Scientist: The target is the terminase small subunit from Comamonas, and the site is a largely helical surface.

Its sequence is: MNHCRPYEEGETLKDGFDTLDAFTRLHERTGTEDDFLRVSAALNVAMARAADIDQKLVDLIAPSHDVMNALRERYEQTKVMRLTPDEIAPVAEALNYAQTIMDASSPQQMLEAHNTVTRVQAEQARTKAKEKNHAG

The starting nanobody is: DVQLQESGGGLVQAGGSLRLSCAASGSISNILILGWWRQAPGKEREFVARIVGGTRIKLADSVKGRFTISIDSAENTLALQMNRLKPEDTAVYYCFAFIGGSYWGQGTQVTVSS

Structure prediction before any mutation:
Amino acid sequence: MNHCRPYEEGETLKDGFDTLDAFTRLHERTGTEDDFLRVSAALNVAMARAADIDQKLVDLIAPSHDVMNALRERYEQTKVMRLTPDEIAPVAEALNYAQTIMDASSPQQMLEAHNTVTRVQAEQARTKAKEKNHAG
Amino acid sequence: DVQLQESGGGLVQAGGSLRLSCAASGSISNILILGWWRQAPGKEREFVARIVGGTRIKLADSVKGRFTISIDSAENTLALQMNRLKPEDTAVYYCFAFIGGSYWGQGTQVTVSS
């Protein structure tokens, strides 16, 4: 899952609009893996930035990650990328907090959050590759 | 799922030092947020220290200058070095990790006597 990329200087984060479209596809119809990745990336970046601000923001966003994990597991079984009705509110609320956080943060703060997520995800991918090799 | 286990708690005189460790079941470098919280009897759990992305450290004002948070990659542990301990630092200390979800340790008791 390496869909987050480092921001370059001068680049504005405009993914909020694209993220809401992806979220809409996930809950009003069947989305794609890219839709899942876009929503997941937005939530992860928001979490990284929230942790620099306040633990309460971390706690408010965290339930959405449980939902996205459940969706991923269900997708692996069914190949249907769709949120259940009970899953909509936690993700929608977290995306609202993510938008508020982005609006209140500088471009540099959001760039650092994005780069942190990218680095941690690269490390997670490297660890998974090692586990497959040792299990084989 | 990450399992967290704290160690290093105990009884210490005011002005003394303790080092807490938190062992993680998976690679600690994969964890987005790591930290320490504490809870004194009758009080809400309070933030002590955290590391975001393995590099960005934040400490509560009440422990700045006395506590240090660090990661030991070789031991795969999160550490909290606590110096110049005060009776007000008496609490159960919890390790916390966020990696796709929130995970808490069972806690370790720290008691600082006058």

Colleague: Structures and outcomes here are computed predictions, unchecked by measurement. Numbering is sequential along each chain, not by an antibody scheme.

Scientist: The first candidate has isoleucine in place of Leu32, which lies against target Met47 and Ala48, and alanine in place of Gly100, whose backbone hydrogen-bonds to target Asn69. What happens?

Colleague: It ranks lower than the start, our baseline. No reliable bound arrangement emerges to explain why.

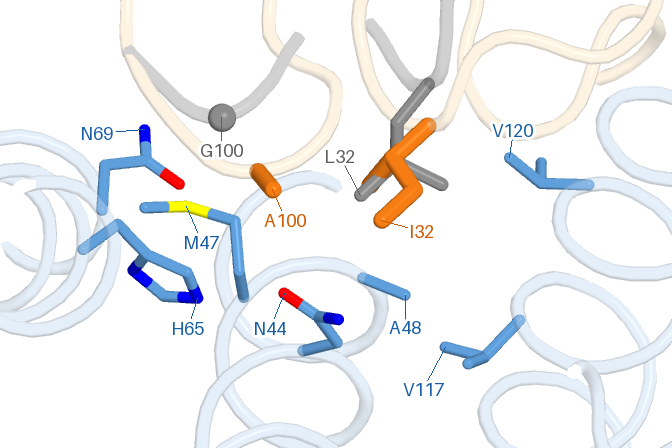
Isoleucine and alanine (orange) in place of Leu32 and Gly100 (gray), near target Met47 and Asn69 (blue). The close-ups each come from a single predicted structure, whose polar contacts are dashed; the description keeps to bonds found in a majority of the models.

Scientist: What about phenylalanine in place of Ile33, and serine in place of both Gly53 and Arg56? Ile33 touches target Met47 and Ala51, and Gly53's backbone bonds to target Arg119. Arg56 forms salt bridges with target Asp52 and Glu112 and hydrogen-bonds to Thr116.

Colleague: A large predicted loss. Serine cannot make those salt bridges, which may contribute.

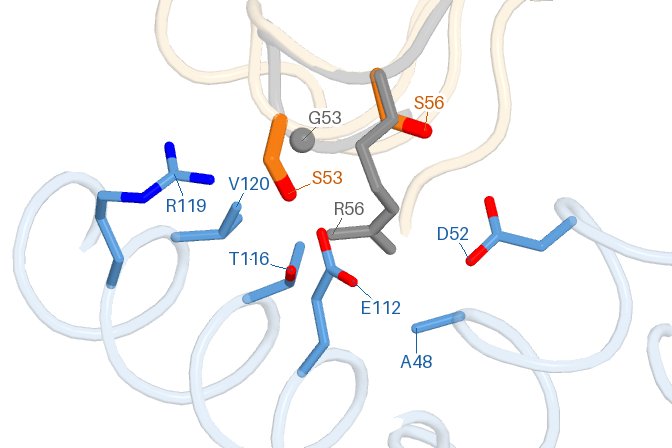
Serines in place of Gly53 and Arg56, overlaid on the baseline near target Asp52 and Arg119.

Scientist: And arginine in place of Ser29, valine in place of Leu32 and histidine in place of Phe98? Ser29 meets target Glu123, Leu32 target Met47 and Ala48, and Phe98 target Met47, Ala62 and His65.

Colleague: That ranks worse, perhaps because less nonpolar surface covers target Met47.

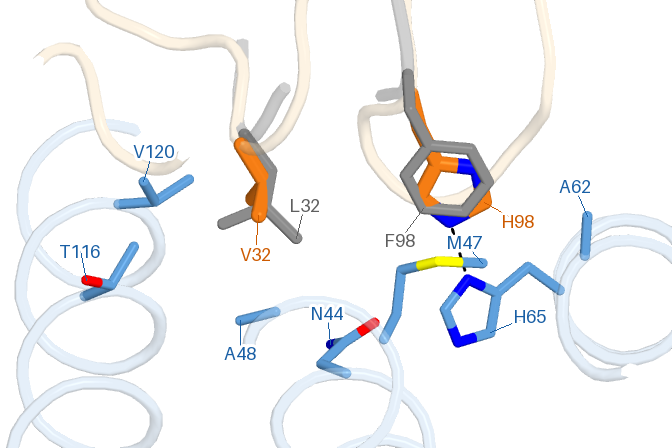
Histidine and valine in place of Phe98 and Leu32, near target Met47 and His65.

Scientist: Next is proline in place of Asn30, tryptophan in place of Arg50 and asparagine in place of Gly100. Asn30 contacts target Glu123 and Gln124, Arg50 bonds to target Ala51's backbone, and Gly100 to target Asn69.

Colleague: It ranks higher and becomes the baseline. The hydrogen bonds persist, and Trp50 also reaches target Gln55 and Val58. Its broad ring plausibly improves packing, though no mutation is tested alone.

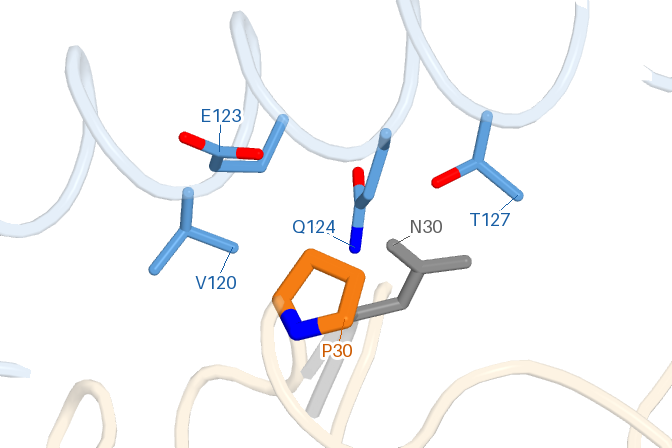
Proline in place of Asn30, near target Glu123 and Gln124.

Scientist: Suppose lysine goes in place of both Arg56, the partner of target Asp52 and Glu112, and Asn100, bonded to target Asn69?

Colleague: That is predicted to weaken binding greatly. Positive charge alone may not replace arginine's branched hydrogen-bonding tip, but Lys100 could also be responsible.

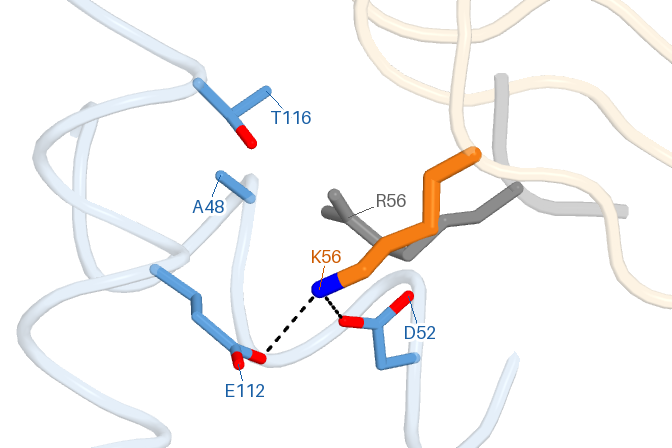
Lysine in place of Arg56, near target Asp52 and Glu112.

Scientist: How about just serine in place of Phe98, which rests on target Met47 and His65?

Colleague: It ranks far lower, with no dependable placement on the target. This isolates Phe98: a small polar group probably cannot replace its ring's packing.

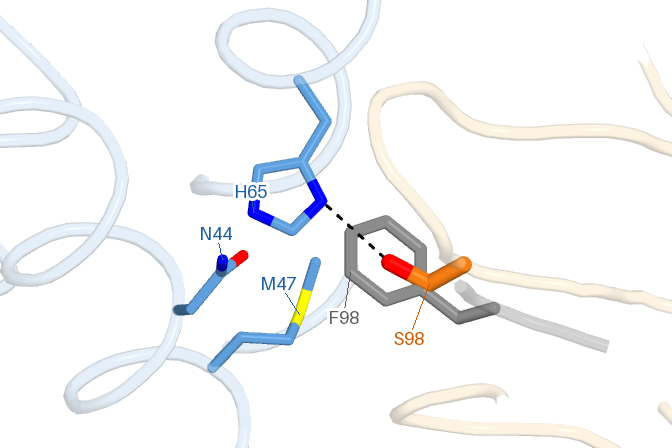
Serine in place of Phe98, near target Met47 and His65.

Scientist: Consider leucine in place of both Ile33 and Phe98, which share target Met47, and methionine in place of the salt-bridging Arg56.

Colleague: The set is predicted to be very harmful. Lost charge or altered hydrophobic shape could explain it.

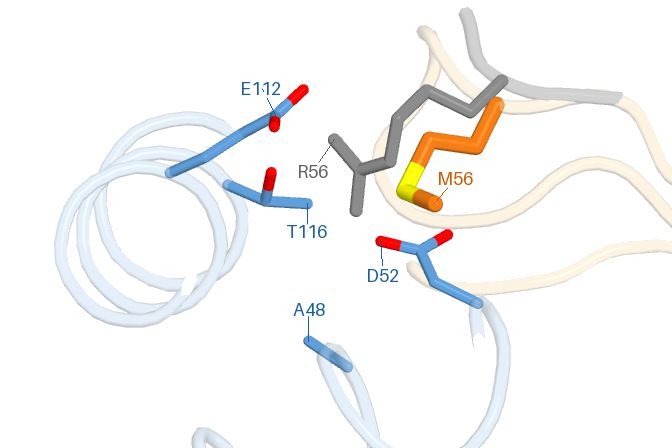
Methionine in place of Arg56, overlaid on the baseline near target Asp52 and Glu112.

Scientist: What of serine in place of Gly53, bonded to target Arg119, and valine in place of Ser102, which grazes target Ala62?

Colleague: It ranks much worse. Position 53 may lack room for a side chain, although Val102 clouds that inference.

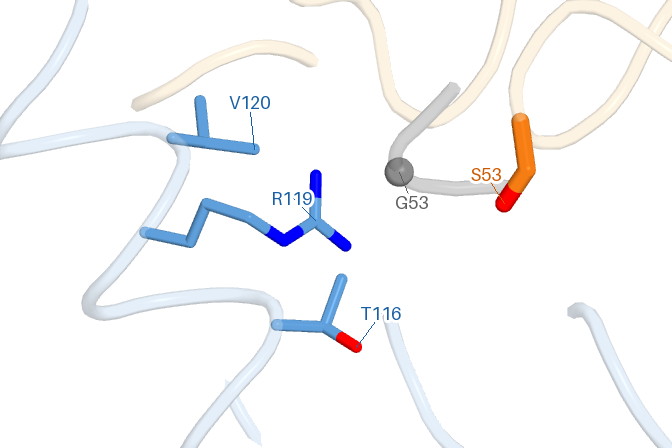
Serine in place of Gly53, near target Thr116 and Arg119.

Scientist: Then alanine in place of Arg56, paired with target Asp52 and Glu112, and phenylalanine in place of Ser102, beside target Ala62?

Colleague: The predicted loss is large. Alanine can neither reach nor complement those acids, a likely contributor.

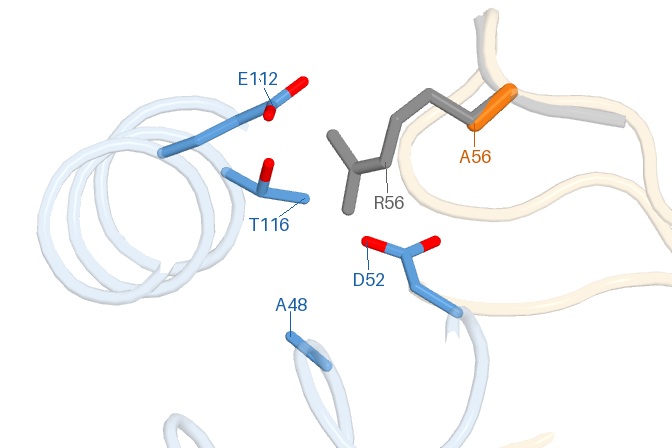
Alanine in place of Arg56, overlaid on the baseline near target Asp52 and Glu112.

Scientist: Now tyrosine in place of both Trp50 and Val52, which touch target Ala51, and histidine in place of Arg56, facing the target's acidic pair?

Colleague: This ranks far lower. Tyr52 may crowd the target helix, while histidine is shorter than arginine and mostly neutral.

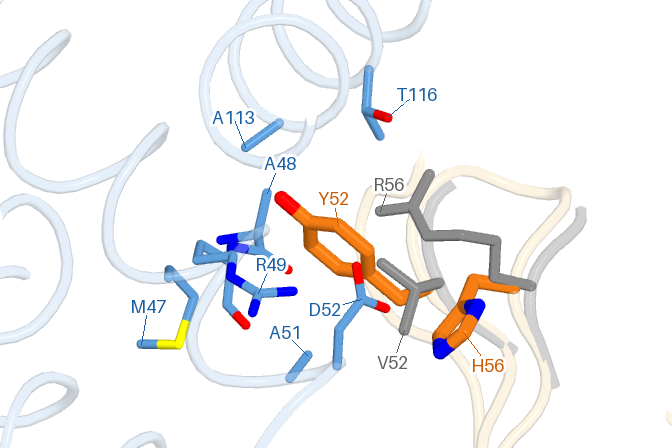
Histidine and tyrosine in place of Arg56 and Val52, overlaid on the baseline near target Ala51 and Asp52.

Scientist: Take tyrosine in place of Gly53, at target Arg119, and glutamine in place of Phe98, against target Met47 and His65.

Colleague: Binding is predicted to weaken sharply. Losing Phe98's ring may suffice, so tyrosine's share is unclear.

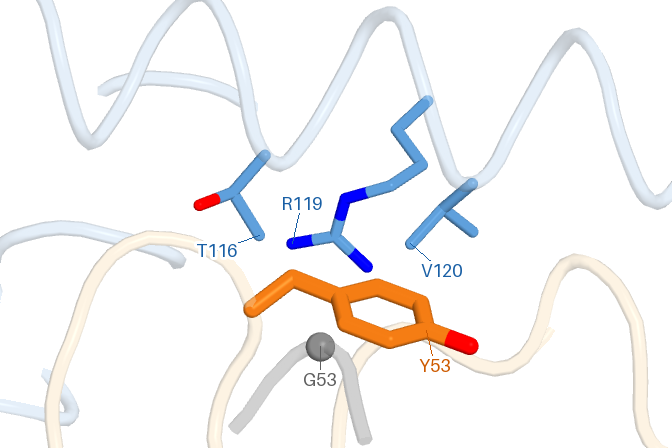
Tyrosine in place of Gly53, overlaid on the baseline near target Arg119.

Scientist: And isoleucine in place of Phe98, on that same patch, with methionine in place of Ile99, which brushes target Gln124?

Colleague: It ranks much worse. Hydrophobicity without a flat ring may be insufficient at 98, though Met99 could matter too.

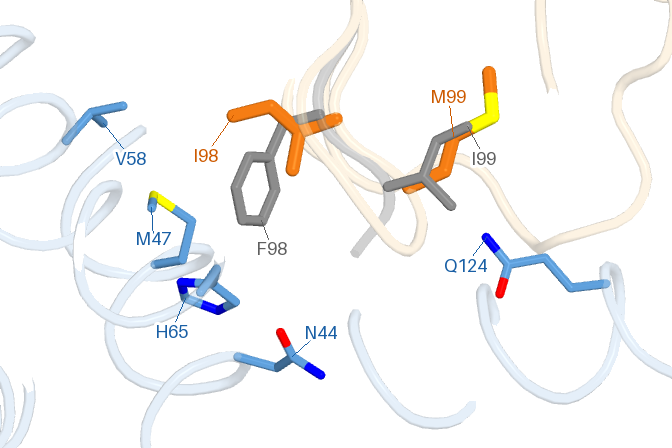
Isoleucine and methionine in place of Phe98 and Ile99, overlaid on the baseline near target Met47 and Gln124.

Scientist: What about arginine in place of Ile33, isoleucine in place of Gly53 and histidine in place of Phe98? Ile33 contacts target Met47, Ala51 and Val58, Gly53 target Arg119, and Phe98 target Met47 and His65.

Colleague: A heavy predicted loss. Putting charge against a nonpolar patch is one of several plausible causes.

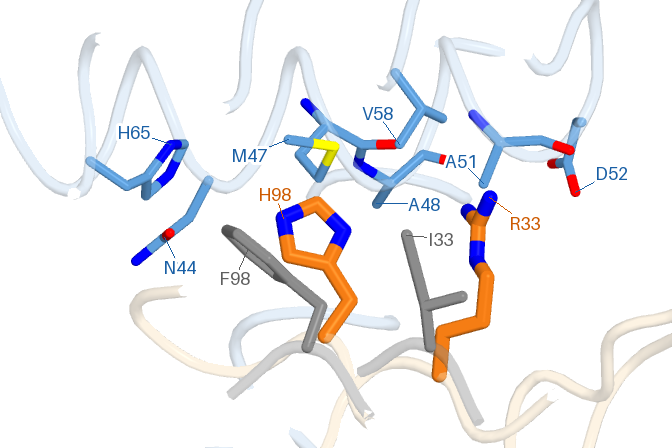
Histidine and arginine in place of Phe98 and Ile33, overlaid on the baseline near target Met47 and Val58.

Scientist: Another has valine in place of Ile31, leucine in place of Phe98 and isoleucine in place of Asn100. The originals respectively skim target Val120, cover target Met47 and bond to target Asn69.

Colleague: It ranks far lower, possibly again through loss of the aromatic ring.

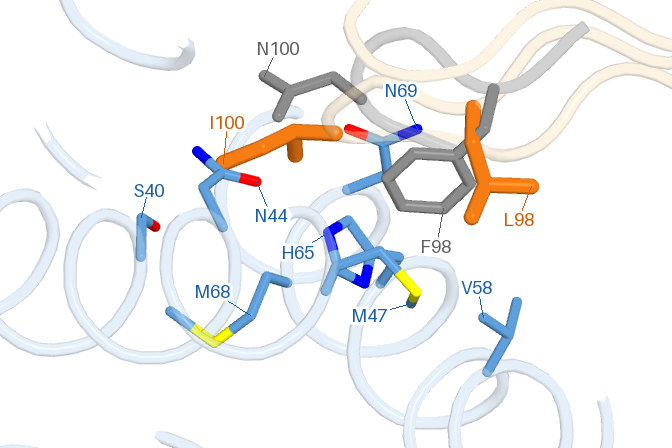
Isoleucine and leucine in place of Asn100 and Phe98, near target Asn69 and Met47.

Scientist: How does alanine fare in place of Ser27, which has no lasting target contact?

Colleague: It is predicted to be helpful and joins the baseline. Ala27 only grazes target Thr127, so contacts hardly explain the gain.

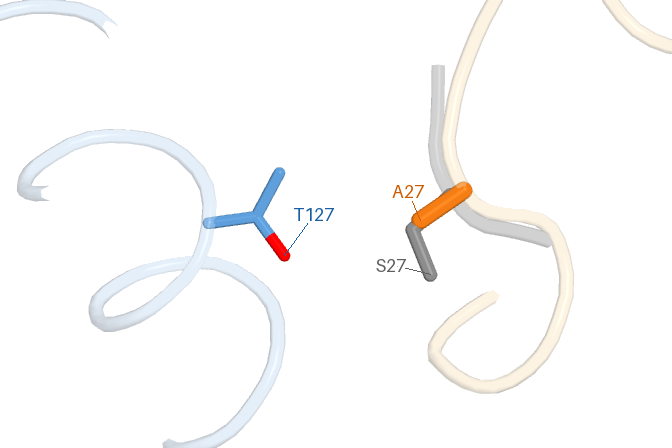
Alanine in place of Ser27, near target Thr127.

Scientist: And leucine in place of Ala27, methionine in place of Ile33 and threonine in place of Ile99? Ala27 borders target Thr127, Ile33 meets target Met47, Ala51 and Val58, and Ile99 now leans on target Gln124.

Colleague: That ranks much worse. Disturbed nonpolar packing is possible, but there is no trustworthy complex to show it.

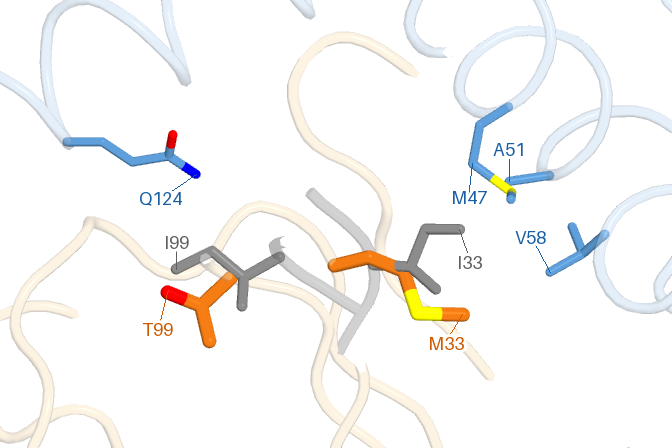
Methionine and threonine in place of Ile33 and Ile99, overlaid on the baseline near target Met47 and Gln124.

Scientist: What about asparagine in place of Ser29, now without a stable contact, and threonine in place of Pro30, against target Glu123 and Gln124?

Colleague: A large predicted gain, and both are kept. Asn29 touches and hydrogen-bonds to target Glu123, Thr30 retains proline's contacts, including the backbone bond to target Gln124, and binder Leu32 regains contact with target Ala48. The longer polar side chain at 29 or a freer loop may help, but their shares cannot be separated.

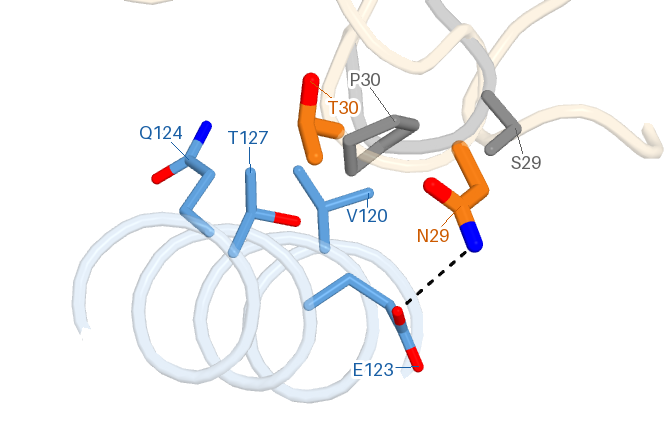
Threonine and asparagine in place of Pro30 and Ser29, near target Glu123 and Gln124.

Scientist: Which design ranks highest overall?

Colleague: That one, far above the start, carrying Ala27, Asn29, Thr30, Trp50 and Asn100: DVQLQESGGGLVQAGGSLRLSCAASGAINTILILGWWRQAPGKEREFVAWIVGGTRIKLADSVKGRFTISIDSAENTLALQMNRLKPEDTAVYYCFAFINGSYWGQGTQVTVSS

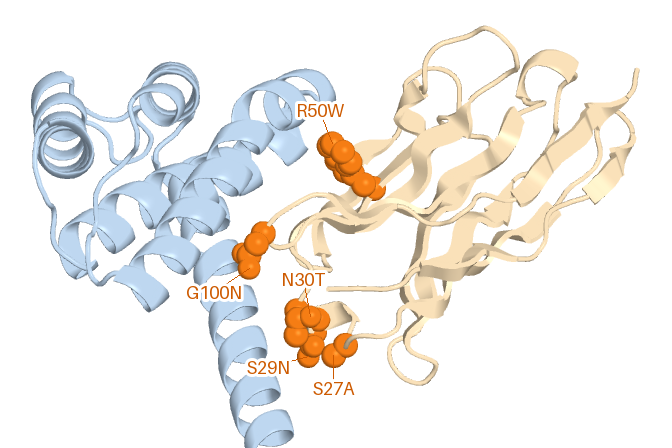
The final complex, with the target pale blue, the binder pale orange and changed side chains as orange spheres.

Scientist: So what does this target want from a binder?

Colleague: The predictions favor a nonpolar core: binder Leu32, Ile33, Trp50, Val52 and Phe98 over target Met47, Ala48, Ala51 and Val58. The case for a ring at 98 is clearest, since serine is tested there alone.

Around that core, they favor arginine at 56 for target Asp52 and Thr116, asparagine at 29 with threonine at 30 for target Glu123 and Gln124, and backbone hydrogen bonds from binder Gly53 and Asn100 to target Arg119 and Asn69.

They disfavor replacing binder Ile33, Gly53, Arg56 or Phe98, even with similar residues. Every candidate doing so ranks lower, though most carry several mutations, which leaves individual blame uncertain.